User: The target is a YHS domain protein from Bacteroidota.

Target sequence: MRKLIFKLMLLYASFLQAQTNQKNGVAIEGHDPVAYFTMNKAVRGSKQLQAKFEDATYYFATIDNKRLFEENPRKYIPQYGGYCAYGMSNGYKAPIEPEAFTIVDGKLYLNYNLEVRKEWQKERDERIKRADANWNKMHKK

Starting minibinder: MTDEERKARILAMIEAMKAEGFKDPELQQLQYMVREQGGVSPAVIQSLKELVEKHEAEKEGDFEFDEEIDQ

Predicted structure:
Amino acid sequence: MRKLIFKLMLLYASFLQAQTNQKNGVAIEGHDPVAYFTMNKAVRGSKQLQAKFEDATYYFATIDNKRLFEENPRKYIPQYGGYCAYGMSNGYKAPIEPEAFTIVDGKLYLNYNLEVRKEWQKERDERIKRADANWNKMHKK
Amino acid sequence: MTDEERKARILAMIEAMKAEGFKDPELQQLQYMVREQGGVSPAVIQSLKELVEKHEAEKEGDFEFDEEIDQ
């Protein structure tokens, strides 16, 4: 009985997609979330400079960036848990490439790749509105 | 239809669209998601339907969505 319930819980949990887009517990494929804002580019972080926030770990390129993140993580985390903003506008969680990013009104948006980012940009304001609504519905504000 | 049969039909349809020259970047994104995930959500199916409609409009309307996918 307990062993079967445990197996059912593991199967159920493996079906659910994580709130934060992550690989082996690491968000943004190990790229520094602060550097997007301070350097306007995708910068790889160091495994030795990390912080956990919510259900994922973030890597940083500098100790200063780690400190900035720890003071206000929500300022720097990507929108939609770090899933593709285009996919979220269509109601699904899709992966991203760290280079495919845009900052709009102080918020970080990621896309599956540069070609999807190009498509996303064509209707950006509308897609942000749709993705915001879809994300809120999935995660209840 | 089993989840594996639905997945196989979706991937075959995506390959057919690519073979006809359809190049919407979302198609590659959806192909990755279908291959790497166990089930296909209603949102993914809806996006595929919309891509078929877009492809049909570009190609004079000869490509059809495989309705078995939506069963």

The structures here are computed, and every binding outcome is inferred from them rather than measured.

How does the binder fare with Q28→K in helix 2?

Model: It is a poorer predicted binder than the start. Q28 only grazes the target's Y112 and N113, yet the lysine variant has no reliable bound pose. Such light contacts do not explain the loss.

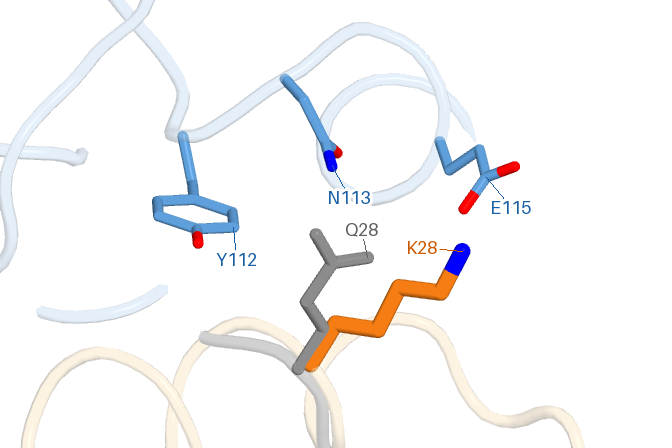
Binder mutation Q28→K, with the old side chain in gray, the new one in orange and target residues Y112, N113 and E115 in blue. Each close-up shows one of several predicted models, with close polar atoms joined by dashes; only those that persist from model to model count as bonds in the text.

User: What about L30→S, in the same helix?

Model: This step is computed to be strongly unfavorable. L30 rests against the target's Y92, and with serine the binder cannot be placed confidently. A small polar side chain probably leaves that aromatic ring poorly covered.

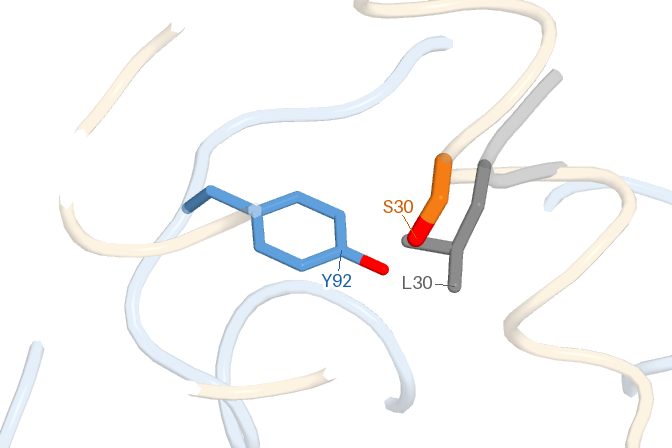
L30→S, shown with target Y92.

User: And S47→N in helix 3?

Model: That gives a far poorer predicted binder. S47 just reaches the target's N90 and Y92. Asparagine may need more room than is available, although its pose is too uncertain to tell.

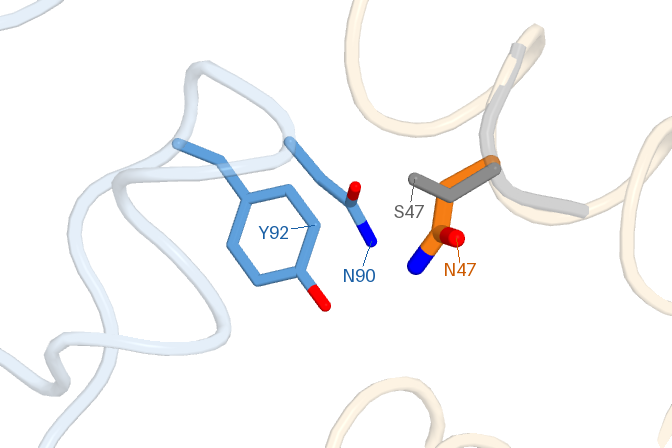
S47→N laid onto the earlier pose, with target N90 and Y92.

User: What does P25→Y do?

Model: It is computed to be highly unfavorable. P25, at the start of helix 2, lies against the target's helical E115 and V116. No convincing complex emerges with tyrosine, which may fit less well than the compact proline ring.

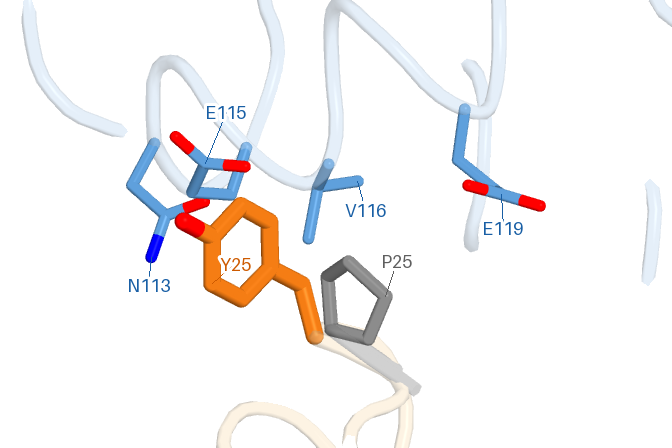
P25→Y overlaid on the earlier pose, with target N113, E115, V116 and E119.

User: Back in helix 3, how does S47→Y compare?

Model: It too is a much poorer predicted binder than the start, with no dependable pose. Asparagine and tyrosine are both larger than serine, which suggests that space beside target N90 and Y92 is limited.

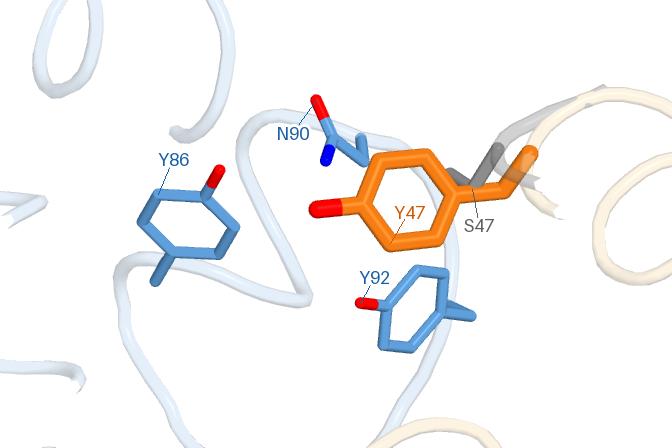
S47→Y placed on the earlier pose, with target Y86, N90 and Y92.

User: What happens with Q37→Y in helix 2?

Model: The mutation is computed to be very unfavorable in this design. Q37 brushes the target's Q17 and K93, while the tyrosine variant has no trustworthy placement. Those faint contacts offer no clear cause.

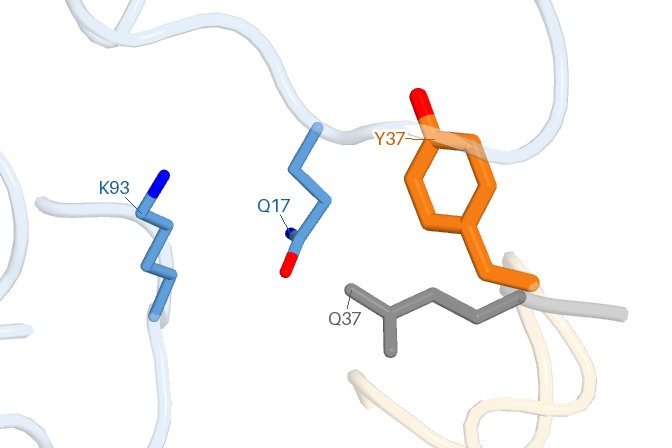
Q37→Y superimposed on the earlier pose, with target Q17 and K93.

User: And E26→D, also in helix 2?

Model: The result is a far poorer predicted binder, so the start remains the current lead. E26 hydrogen-bonds to the target's Y86, N90 and Y92 and leans on Y86. With aspartate the pose becomes uncertain. It keeps the charge but is one methylene shorter, so it probably cannot reach the same partners.

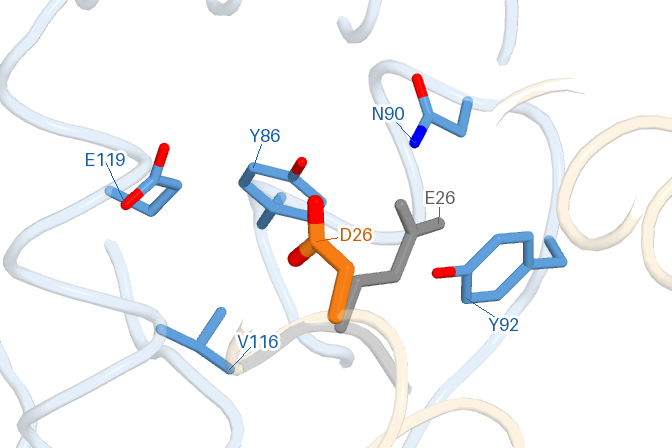
E26→D laid onto the earlier pose, with target Y86, N90, Y92, V116 and E119.

User: How does M33→V turn out?

Model: It is computed to be strongly favorable, and this variant becomes the current lead. Valine in helix 2 touches target Y92 and A94, as methionine does, but the pose shifts and binder Q37 gains a hydrogen bond to the backbone of target K93. The shorter hydrophobic side chain may let the helix settle better against this loop.

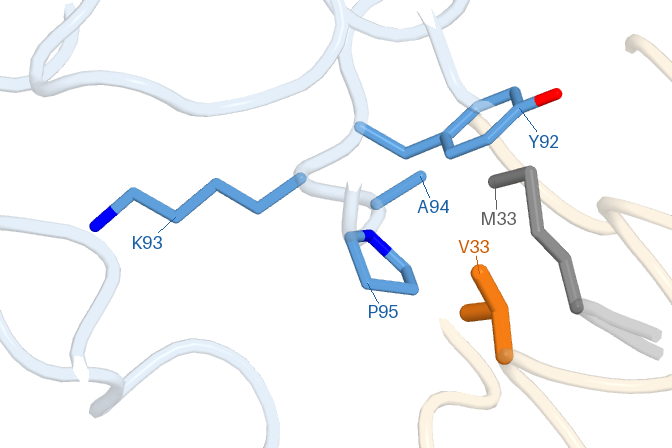
M33→V, with target Y92, K93, A94 and P95.

User: With V33 carried forward, what does L30→W do?

Model: It makes a much poorer predicted binder. Leucine's contact with target Y92 gives way to an unreliable pose, perhaps because tryptophan's double ring is too bulky here.

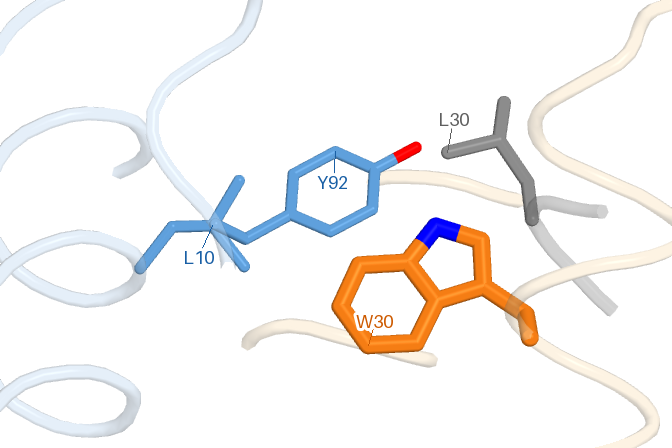
L30→W, with target L10 and Y92.

User: And L30→F?

Model: This is also computed to be highly unfavorable. Phenylalanine still meets target Y92, but the binder moves. Its E26 gains a hydrogen bond to target Y86 and its Q29 reaches target V116, while its Q37 loses the bond to target K93 and its V44 leaves target Y92. Alongside serine and tryptophan, this suggests that the site suits leucine's size and shape.

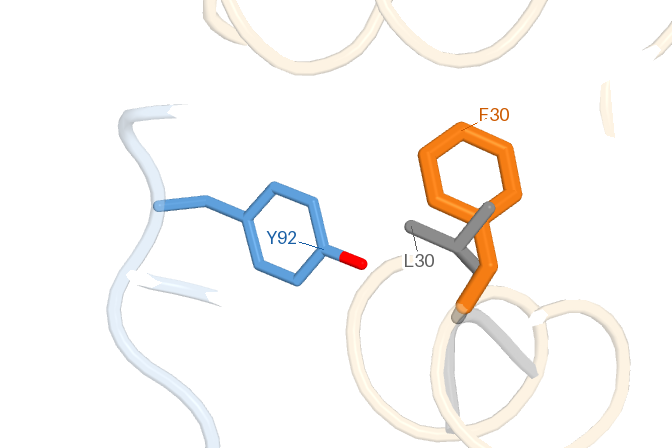
L30→F, shown with target Y92.

User: What comes of reversing a charge with E26→K?

Model: A far poorer predicted binder results. In a shifted pose, lysine stays against target Y86 and forms a salt bridge with target E119. However, the hydrogen bonds to target N90 and Y92 disappear, and binder Q28 loses contact with target Y112. The new ion pair apparently cannot replace glutamate's bonds to the target.

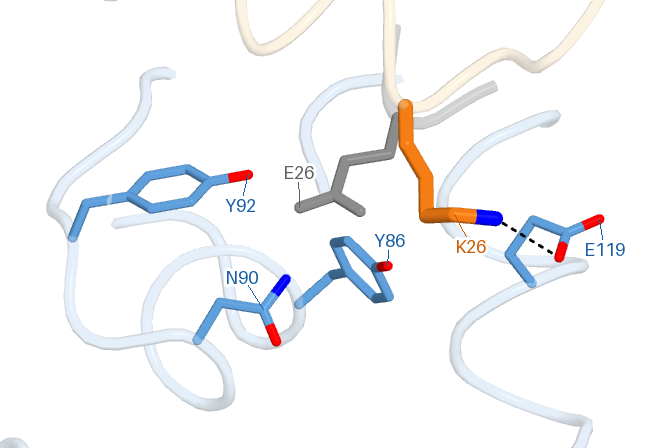
E26→K, with target Y86, N90, Y92 and E119.

User: What about G39→D, in the loop between helices 2 and 3?

Model: This step is computed to be favorable, and D39 joins V33 in the current lead. Glycine has no consistent target contact, whereas aspartate skims the target's Q17 and Y92 as the pose shifts. That hardly explains the gain, though replacing a flexible glycine might steady the loop.

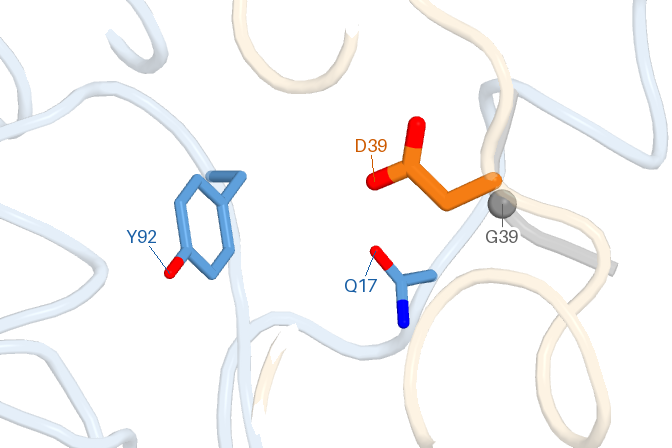
G39→D, with target Q17 and Y92.

User: How does P25→K fare in that design?

Model: It is a poorer predicted binder. Proline here contacts target E115, V116 and E119. Lysine keeps the glutamates but loses V116, while binder E26 gains packing against target Y92. Despite the nearby negative charges, proline's nonpolar fit seems to matter more than adding a positive charge.

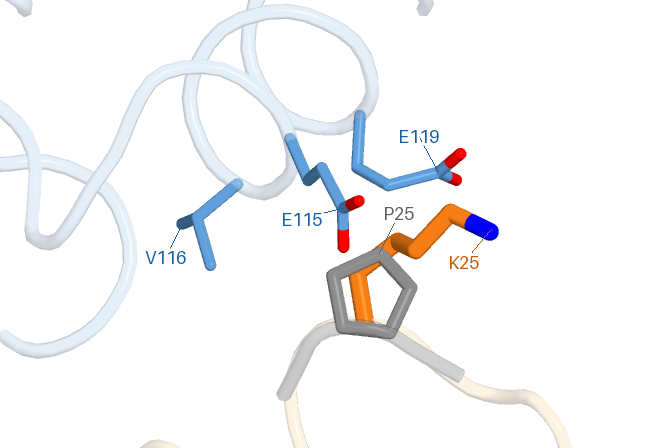
P25→K, with target E115, V116 and E119.

User: And A43→L in helix 3?

Model: The mutation is computed to be very unfavorable. Both side chains sit against G91 in a target loop, so the contacts alone give no reason. Glycine allows a close approach to the backbone, which may suit alanine better than leucine.

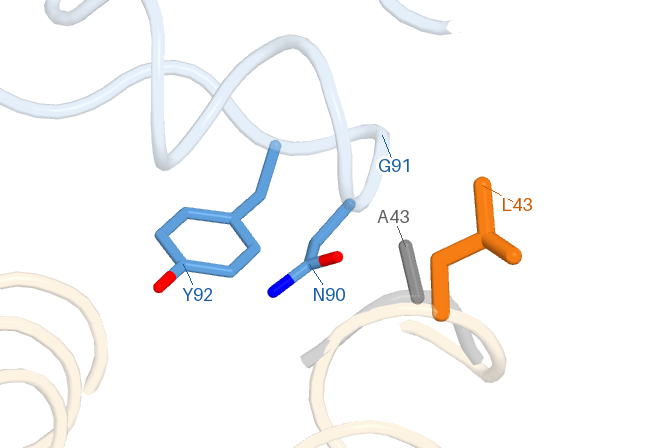
A43→L, with target N90, G91 and Y92.

User: What is the effect of Q29→M in helix 2?

Model: It yields a better predicted binder, which becomes the current lead. Glutamine hydrogen-bonds to target Y92 and lies against Y92, A94 and Y112. Methionine gives up the bond, keeps that packing and adds the target's C84, Y86 and V116. A flexible, nonpolar chain plausibly fills this largely hydrophobic pocket more completely.

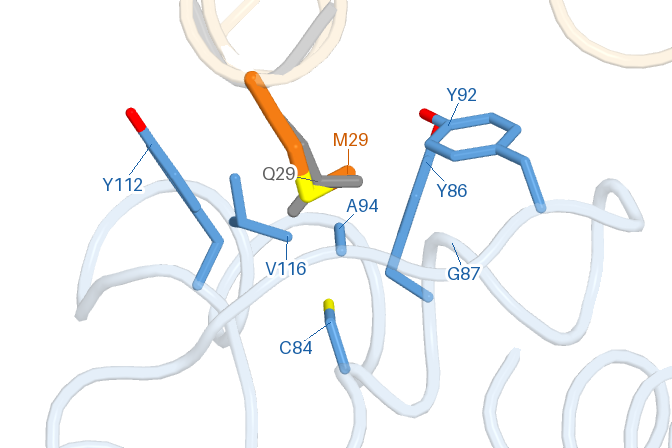
Q29→M, with target C84, Y86, G87, Y92, A94, Y112 and V116.

User: What does Q37→Y do now that M29, V33 and D39 are present?

Model: It is computed to be about neutral, so Q37 stays. Tyrosine trades the hydrogen bond to the target's K93 backbone for packing against its Q17, K93, A94 and P95, apparently an even exchange. The same mutation is very unfavorable in the starting design, so its predicted effect depends on the rest of the binder.

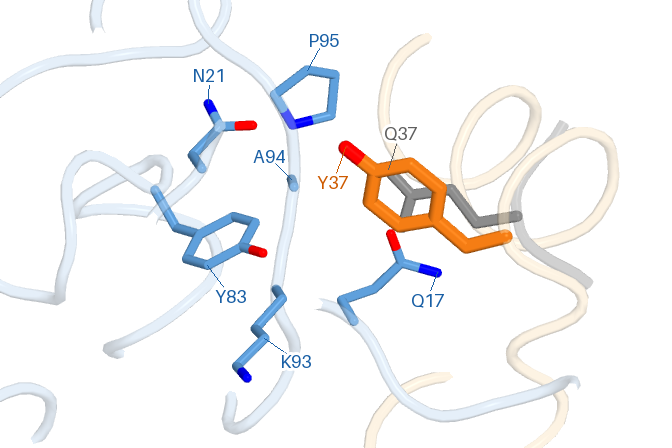
Q37→Y, with target Q17, N21, Y83, K93, A94 and P95.

User: And Y32→F in helix 2?

Model: Predicted binding is essentially unchanged, and the current lead keeps Y32. Either ring rests on the target's P95 and Y112, suggesting that the hydroxyl contributes little.

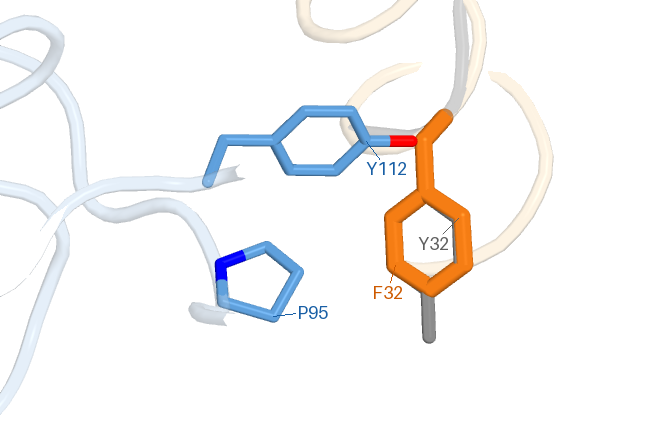
Y32→F, with target P95 and Y112.

User: How about Q28→I?

Model: This is a comparable predicted binder, and the mutation is not carried forward. Glutamine lies against target Y112, which isoleucine only grazes, while binder E26 gains a hydrogen bond to target Y86. These small changes may offset each other.

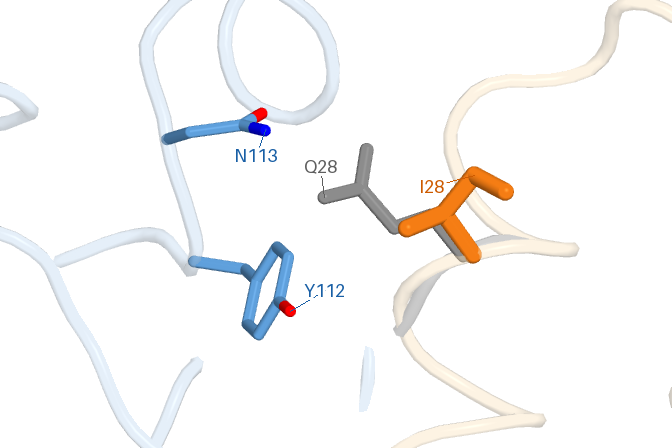
Q28→I, with target Y112 and N113.

User: What happens with M29→F?

Model: It is computed to be strongly unfavorable, so M29 stays. Methionine nestles among target C84, Y86, Y92, A94, Y112 and V116, but phenylalanine leaves no reliable pose. A rigid ring probably cannot fit a space that accepts the flexible chains of methionine and glutamine.

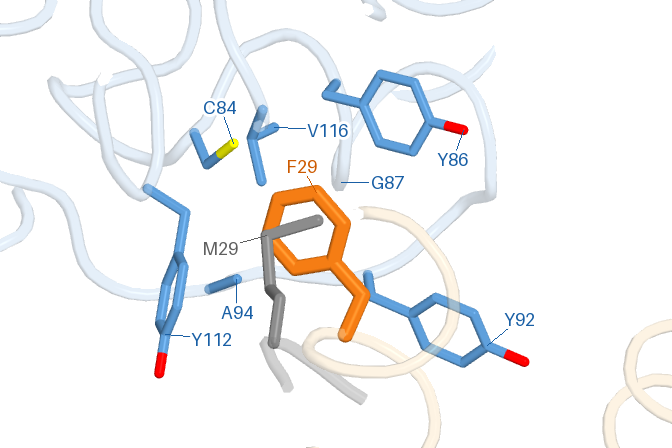
M29→F, with target C84, Y86, G87, Y92, A94, Y112 and V116.

User: Which design ranks highest overall, and what does this target want from a binder?

Model: The design combining Q29→M, M33→V and G39→D ranks highest. It is a far better predicted binder than the start, with a confidently modelled interface.

Its sequence: MTDEERKARILAMIEAMKAEGFKDPELQMLQYVVREQGDVSPAVIQSLKELVEKHEAEKEGDFEFDEEIDQ

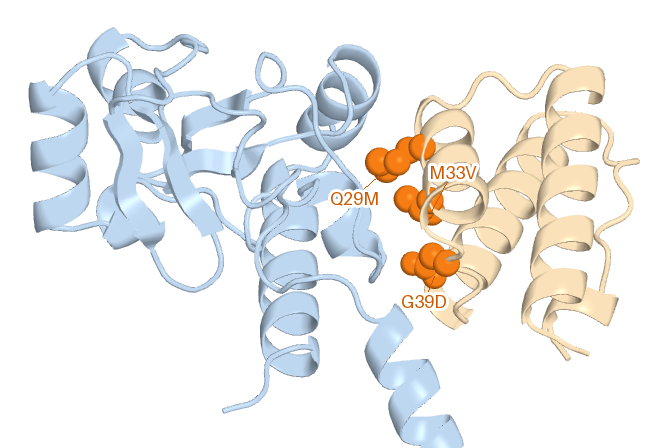
The whole final complex, with the target in pale blue, the binder in pale orange and the side chains that differ from the start as orange spheres.

The predictions favor an interface carried by binder helix 2 and centered on target Y92. On the binder, that means flexible, hydrophobic methionine at 29, medium-sized leucine at 30 and compact valine at 33, with glutamate at 26 to hydrogen-bond to target N90 and Y92. Binder P25 suits the target helix bearing E115, V116 and E119, and either tyrosine or phenylalanine at 32 covers target P95 and Y112.

In binder helix 3, V44 also touches target Y92, and small residues are preferred at 43 and 47. Aspartate outranks glycine at loop position 39. Once M29, V33 and D39 are present, position 28 tolerates isoleucine and 37 tolerates tyrosine, with no clear gain.

The predictions argue against aromatic rings at binder positions 25, 29 and 30, serine at 30, larger side chains at 43 and 47, a shorter acid at 26, and lysine at 25, 26 or 28.